Shaping a Minibinder Against the Toxin RelE

The starting design is a 66-residue minibinder that lays its fourth strand along the N-terminal segment of its target, the bacterial addiction module toxin RelE. All structures and binding outcomes described here are computed, and none is an experimental measurement.

Target sequence: MKRMQTVAETPTFARQVEKLLDEESKQELIEFLAENPLAGDEIPETGGVRKLRFAVPGRGKRGGARVIYYYLDDEIPLYALLIYPKNAKTDLTSDEKKAVRKLVRQLKEERKARK

Starting binder sequence: MEIKEIIELLKKEFPGLKSVSTKEKISKYLKISAIRFDPDKNTLVKVEFYYNPETDKLLSILRILD

Predicted starting complex, target first:
């Protein structure tokens, strides 16, 4: 049994993805992230949070979704943070950047506590 | 590989699995749901495993409970 990178979904991501993708498309996204954790572009001032465009089936290239996630290394899960339609939002707000920075600090502290 | 063997391997790879149940196939995957105790956070998380028997790959999705 070949184990892929573990993905963790925040409660927010879980609710958002159910509204946007069917289960098969969600599995394709999670599998893609697990196989390509560095594919997204880093978002400045977030401590390593990344953004990725994912094509939503039946919407074409312009109807895609923006996926926000955090990947540090293979020792902790890849954290799927947010997903939303690309046309609904251009960039994270200052408040959202602050929230993701806080989460990143917490994850780094928890990783240190493990070893 | 039989479902029981897959579950035993999962219990080995992910210590603290509880309430393991199997779900129907979704396309080419076997979906297996469980609850896992995370000792670092001292909390329970939902885990969904998607196993592809053709590639022998296991995708693990943790759902952080609110």
């Amino acid at each position: 049994m070949k184990r892929m990178q573990t993905v963790a979904e925040t409660p927010t991501f879980a609710r958002q993805v159910e509204k946007l993708l069917d289960e098969e498309s969600k599995q394709e996204l999670i599998e893609f992230l697990a196989e390509n954790p560095l594919a997204g572009d880093e978002i400045p001032e977030t401590g390593g949070v990344r953004k990725l465009r994912f094509a939503v089936p039946g919407r074409g290239k312009r109807g895609g979704a923006r996926v926000i996630y955090y990947y540090l290394d293979d020792e902790i899960p890849l954290y799927a943070l947010l997903i939303y339609p690309k046309n609904a939002k251009t960039d994270l707000t200052s408040d959202e950047k602050k929230a993701v920075r806080k989460l990143v600090r917490q994850l780094k502290e928890e990783r240190k506590a493990r070893k | 590989m039989e479902i029981k063997e897959i579950i035993e391997l999962l219990k080995k790879e992910f210590p603290g699995l509880k309430s393991v149940s199997t779900k129907e196939k979704i396309s080419k995957y076997l979906k297996i749901s469980a609850i896992r105790f995370d000792p670092d956070k001292n909390t329970l998380v939902k885990v969904e495993f998607y196993y592809n028997p053709e590639t022998d790959k296991l995708l693990s999705i943790l759902r952080i409970l609110d």

Binder residues 56 to 64 make backbone hydrogen bonds with target Lys2, Met4, Val7 and Glu9. Binder Tyr29, Lys31, Tyr50 and Leu59 face a target helix carrying Glu23, Gln27, Ile30 and Glu31. Every mutation is made in the binder, on the best design so far. This is called the working design, and it changes only when a variant is predicted to beat it.

From what the model says, mutating leucine 58 to phenylalanine likely diminishes binding. Leu58 rests against target Met1 and pairs its backbone with target Lys2 and Met4. The ring keeps all of this and adds contact with the side of target Lys2 and Arg3, so the contacts do not explain the loss.

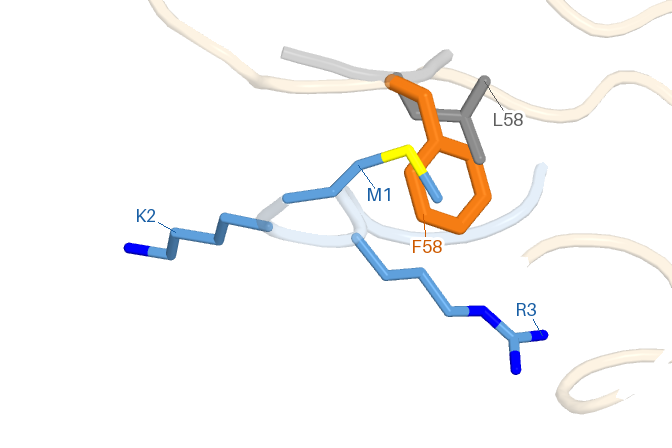
Leucine 58 to phenylalanine near target Met1, Lys2 and Arg3, with the old side chain gray, the new one orange and target residues blue. The close-ups each come from a single predicted structure, whose polar contacts are dashed; only those that persist from model to model count as bonds in the text.

If glutamate 13 to asparagine, tyrosine 29 to aspartate, aspartate 40 to tryptophan and leucine 62 to arginine are introduced together, binding is expected to weaken. Positions 13 and 40 give up salt bridges to target Arg3 and Arg114. Asp29 hydrogen bonds to target Gln27 but brings negative charge near target Glu31. Arg62 trades packing on target Thr6 for a hydrogen bond to target Tyr79. Poorer charge matching is a plausible cause, though no single mutation can be blamed.

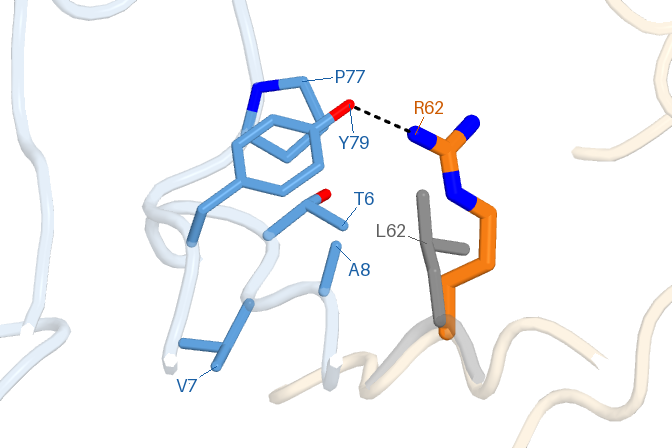
Leucine 62 to arginine, with target Thr6, Ala8 and Tyr79.

Relative to the working design, tyrosine 50 to phenylalanine with isoleucine 61 to aspartate makes the predicted interaction weaker. Without its hydroxyl, binder residue 50 cannot hydrogen bond to target Glu23. Asp61 gains a salt bridge to target Lys26, but leaves target Ile30 and sits close to the like charge of target Glu9. Exchanging nonpolar contact for repulsion may outweigh the new ion pair.

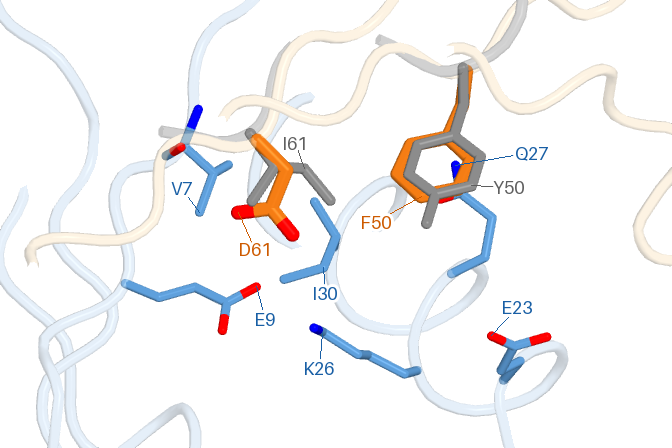
Isoleucine 61 to aspartate and tyrosine 50 to phenylalanine, with target Glu9, Glu23, Lys26 and Ile30.

With lysine 31 to threonine in place, the target is predicted to be engaged better. The lysine's salt bridge to target Glu23 gives way to a hydrogen bond with target Gln27. Nearby, binder Ser27 gains a hydrogen bond to target Glu24, and binder Lys28 a salt bridge to target Glu31. Threonine is short and suits strands, which may help the neighboring loop settle against the helix. This variant becomes the working design.

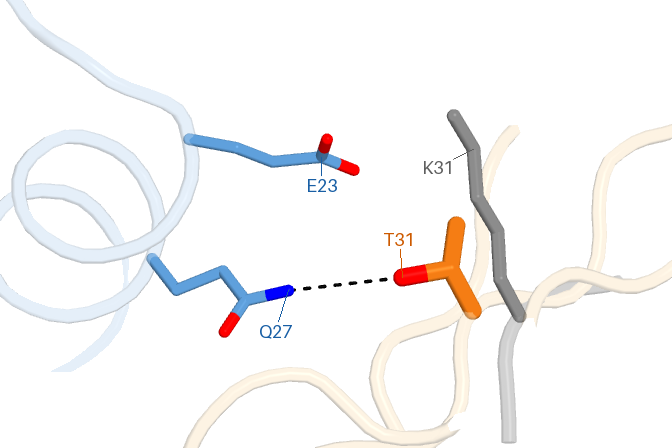
Lysine 31 to threonine, with target Glu23 and Gln27.

The computed outcome of threonine 55 to tyrosine with isoleucine 61 to histidine is a large loss. Thr55 only grazes target Lys2, and the tyrosine finds no lasting partner. His61 keeps its contact with target Glu9 and Ile30 and adds a hydrogen bond to the glutamate, yet binder Ile64 loses packing against target Glu9 and Tyr79. The ring may disturb that end of the strand, although its effect is not isolated.

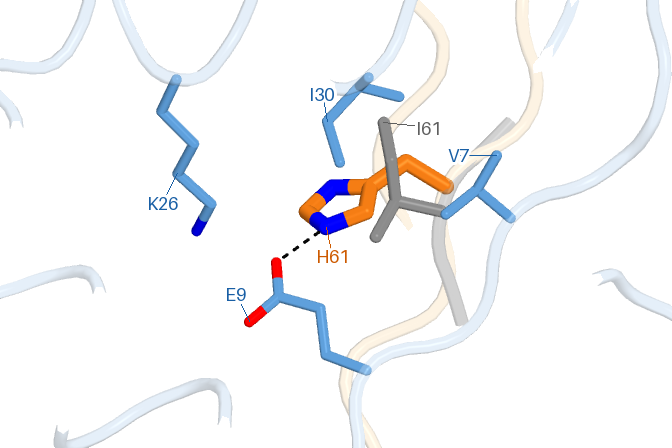
Isoleucine 61 to histidine, with target Glu9, Lys26 and Ile30.

The variant combining lysine 23 to tryptophan, tyrosine 29 to alanine, lysine 41 to histidine and arginine 63 to leucine shows greatly reduced predicted binding. It cannot be placed reliably on the target, so its contacts are unknown. The mutations remove side chains that form salt bridges to target Glu23 and Glu9, along with a ring lying on target Gln27 and Glu31. Losing these together may be too much.

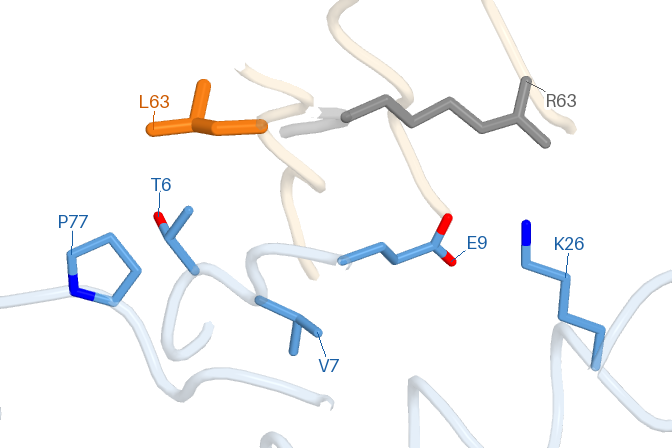
Arginine 63 to leucine laid onto the earlier design's pose, with target Glu9 and Lys26.

The model suggests that arginine 63 to lysine enhances binding. Both residues form a salt bridge with target Glu9, and both lie near the positive target Lys26. Lysine also packs against the glutamate, so its slimmer tip may fit better while preserving the charge. The mutation is carried forward.

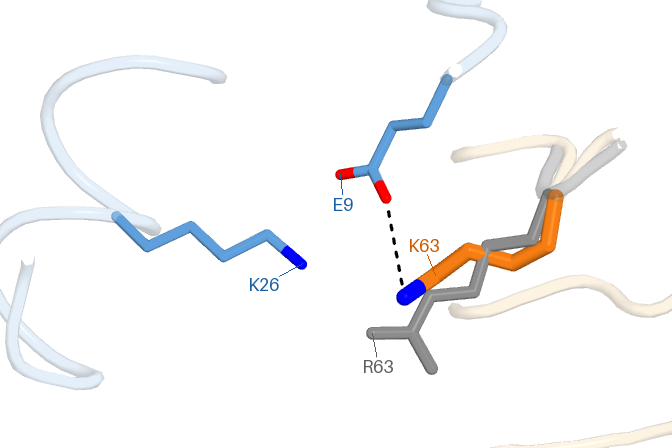
Arginine 63 to lysine, with target Glu9 and Lys26.

If tyrosine 51 is changed to glutamine, binding is expected to weaken sharply. The tyrosine lies against target Met1, whereas glutamine holds no persistent contact, and binder Leu10 also loses touch with that methionine. An aromatic face is a good partner for methionine's greasy, sulfur-bearing chain, and a polar amide probably cannot replace it.

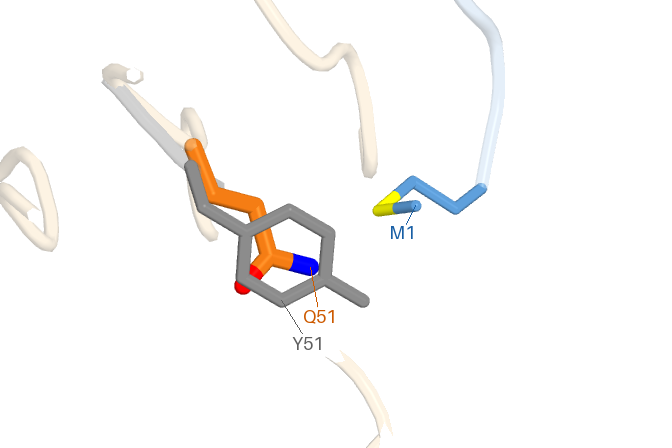
Tyrosine 51 to glutamine, with target Met1.

Lysine 57 to glutamate makes the modelled interaction neither stronger nor weaker. A salt bridge with target Glu35 turns into a close approach of like charges, but contact with target Met4 survives. Glu57 also packs against target Lys2, and binder Leu59 gains target Ile30 and Ala34. These changes may cancel, and the working design keeps its lysine.

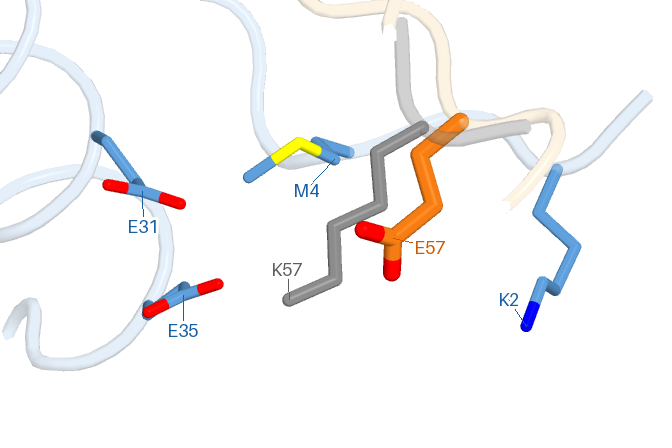
Lysine 57 to glutamate, with target Lys2, Met4 and Glu35.

With tyrosine 29 to phenylalanine, lysine 57 to glutamate, isoleucine 61 to valine and isoleucine 64 to leucine in place, the target is engaged better in the model. Phe29 drops a hydrogen bond to target Glu31 but lies across both it and target Gln27. Val61 lets go of target Ile30, while binder Leu59 picks up that residue and target Ala34. Leu64 retains target Ala8, Glu9, Thr10 and Tyr79, losing Pro11. Since Glu57 alone makes no predicted difference, the gain probably involves the three nonpolar replacements, though none can be singled out. All four mutations enter the working design.

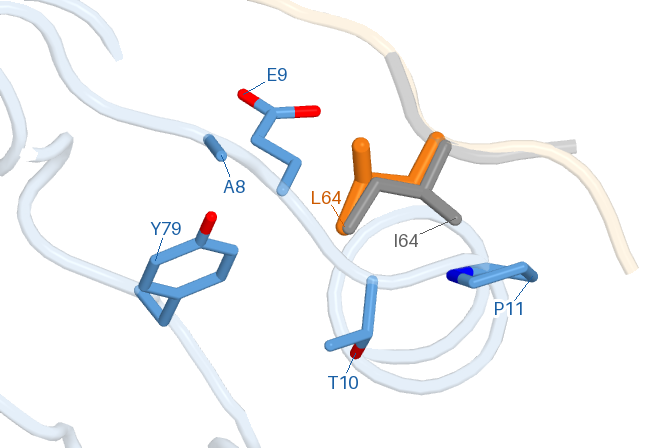
Isoleucine 64 to leucine, with target Ala8, Glu9, Thr10, Pro11 and Tyr79.

The predicted result of isoleucine 26 to lysine, tyrosine 51 to leucine, glutamate 57 to glutamine and leucine 59 to glutamate is a large loss. No dependable binding arrangement emerges. Leu59 normally sits among target Met4, Ile30, Glu31 and Ala34, where a carboxylate would face nonpolar groups and another acid. The ring against target Met1 is also gone. Either change could be costly, and the other two may contribute.

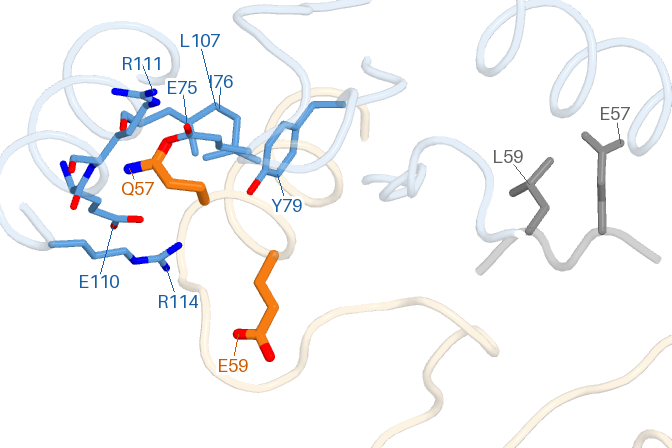
Leucine 59 to glutamate and glutamate 57 to glutamine laid onto the earlier design's pose, with target Tyr79, Glu110 and Arg114.

The leucine 58 to glutamine variant shows reduced binding in the model. Backbone pairing and contact with target Met1 persist, but packing against target Arg3 disappears, and binder Asp56 loses its hold on target Met1. With phenylalanine also disfavored, this site seems to prefer leucine's combination of moderate size and nonpolar character.

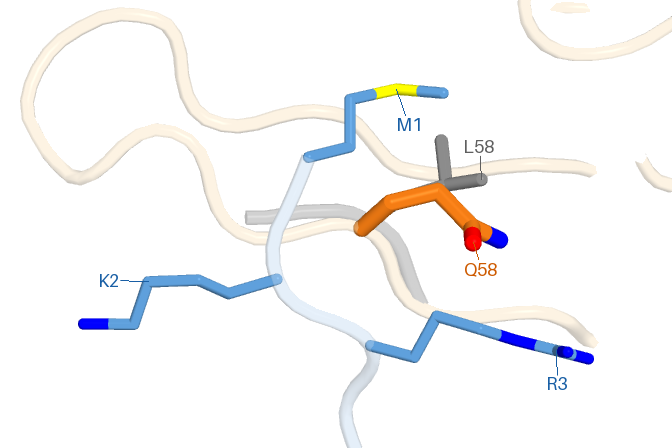
Leucine 58 to glutamine, with target Met1, Lys2 and Arg3.

According to the model, tyrosine 50 to leucine likely has no effect on binding. The tyrosine now packs against target Gln27 and Ile30, and leucine keeps only the first. Neither ring nor hydroxyl appears essential at this stage, but without a gain the tyrosine stays.

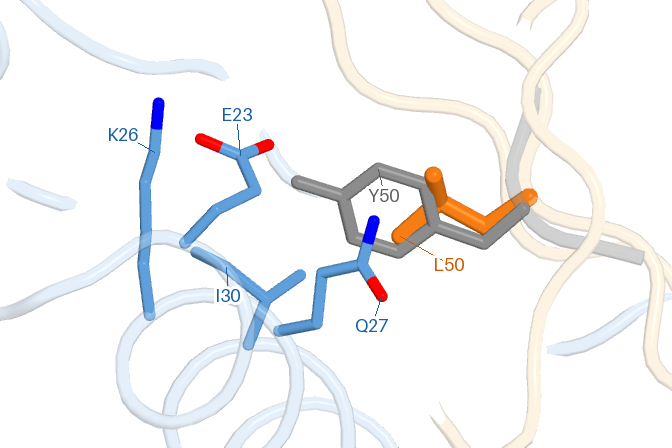
Tyrosine 50 to leucine, with target Gln27 and Ile30.

If leucine 62 to lysine is introduced, binding is expected to fall steeply. Lysine preserves the packing on target Thr6 and Ala8 and the backbone bonds to target Val7 and Glu9, but neighboring binder Lys63 loses its salt bridge to Glu9. Partly burying a charge against these small, uncharged residues may be expensive, which would also fit the earlier variant containing Arg62.

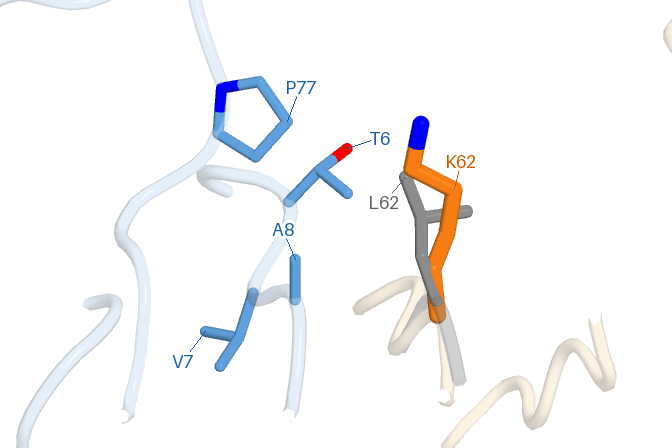
Leucine 62 to lysine, with target Thr6, Val7 and Ala8.

Relative to the working design, glutamate 57 to asparagine with aspartate 66 to tyrosine makes the computed interaction weaker. Asn57 stays against target Met4 and removes the like charge near target Glu35. Tyr66, however, forfeits a salt bridge to target Arg15 and only brushes target Thr10 and Pro11. As position 57 tolerates a charge reversal, the missing aspartate is the likelier cause, though this remains an inference.

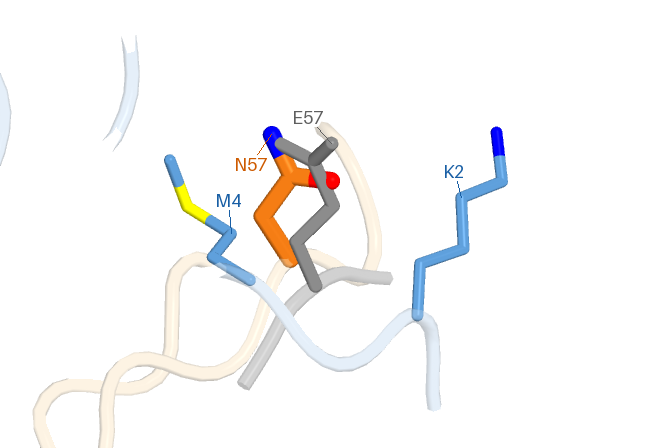
Glutamate 57 to asparagine, with target Lys2 and Met4.

With serine 27 to glycine and leucine 65 to proline in place, the target is predicted to be engaged better. Gly27 surrenders the serine's hydrogen bond and packing with target Glu24, while position 65 has only marginal contact with target Pro11 before and after. The contacts do not account for the gain. Glycine permits unusual backbone angles and proline restricts them, so either might favor the bound shape of its loop. Both are carried forward.

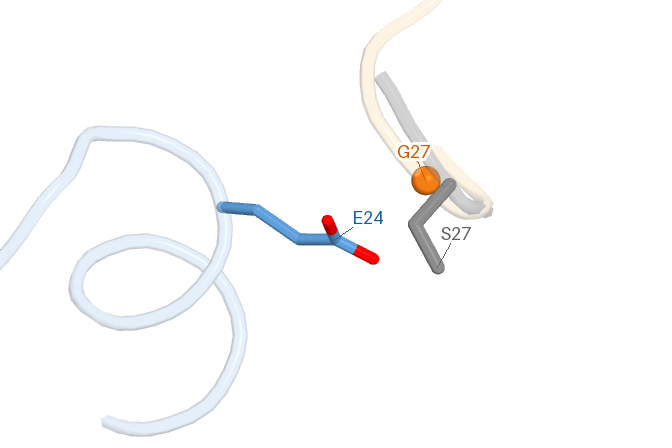
Serine 27 to glycine, with target Glu24.

The modelled outcome of glutamate 57 to lysine with valine 61 to threonine is a loss. Position 57 swaps a salt bridge with target Lys2 for one with target Glu35. Thr61 shifts from target Glu9 to Ile30, and binder Leu59 loses target Ile30 and Ala34. Lysine and glutamate were comparable at 57 earlier, which casts suspicion on the polar threonine, but Leu59's packing also tracks the residue at 57, so both may matter.

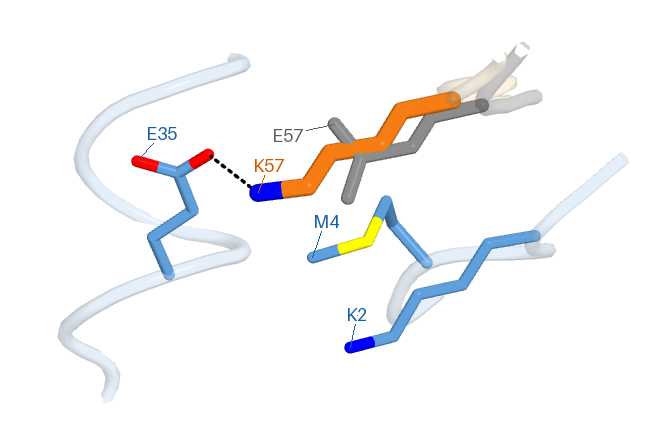
Glutamate 57 to lysine, with target Lys2, Met4 and Glu35.

The leucine 64 to aspartate variant shows reduced predicted binding. Leucine covers target Ala8, Glu9, Thr10 and Tyr79 and makes a backbone hydrogen bond to Glu9. Aspartate loses that bond and scarcely reaches the target. A short, charged side chain probably cannot anchor this end of the pairing.

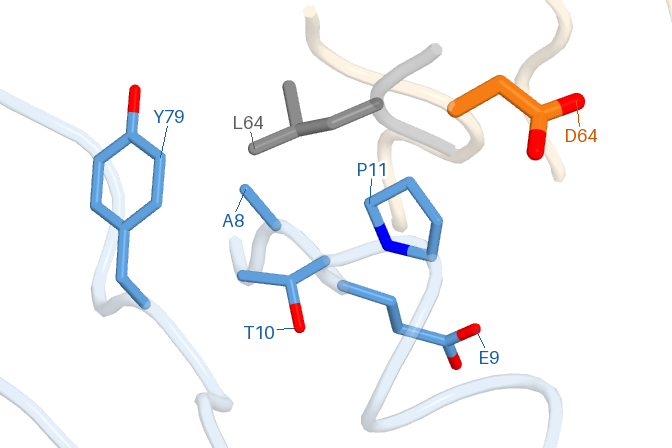
Leucine 64 to aspartate, with target Ala8, Glu9, Thr10 and Tyr79.

The best design overall is the variant that introduced Gly27 and Pro65, which also inherits Phe29, Thr31, Glu57, Val61, Lys63 and Leu64. Its predicted binding is far better than that of the starting design, and its interface is modelled with confidence.

Final binder sequence: MEIKEIIELLKKEFPGLKSVSTKEKIGKFLTISAIRFDPDKNTLVKVEFYYNPETDELLSVLKLPD

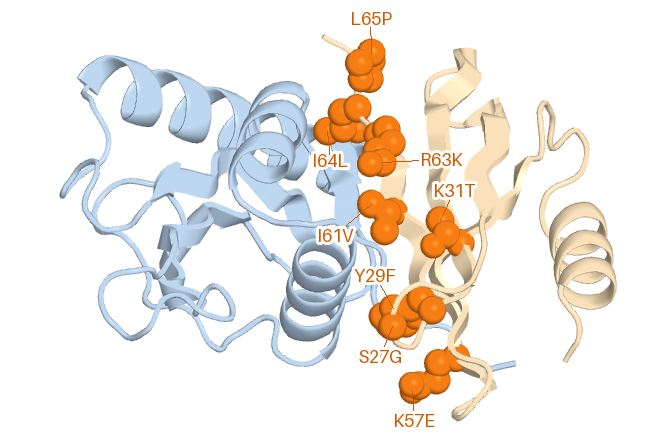
The whole final complex, with the target pale blue, the binder pale orange and side chains that differ from the start as orange spheres.

Against RelE, the predictions favor a binder strand that pairs with the target backbone between Lys2 and Glu9 and is held there by nonpolar side chains. At target Met1 they favor binder Tyr51 and Leu58. Binder Leu62 suits target Thr6 and Ala8, and Leu64 suits the patch extending to target Tyr79. The best design also has Leu59 between target Met4 and the helix, and a compact valine at 61, though neither was tested alone.

Around this core, the predictions favor binder Lys63 against target Glu9 and Thr31 against target Gln27. Less certainly, they support an aromatic ring at 29, an acid at 66 facing target Arg15, and the pairing of Gly27 with Pro65. Position 50 accepts leucine, and position 57 accepts either charge. The changes to avoid are charged or polar replacements at 51, 58, 62 and 64, and probably at 59 and 61, along with a bulky ring at 58 and the removal of several salt bridges at once.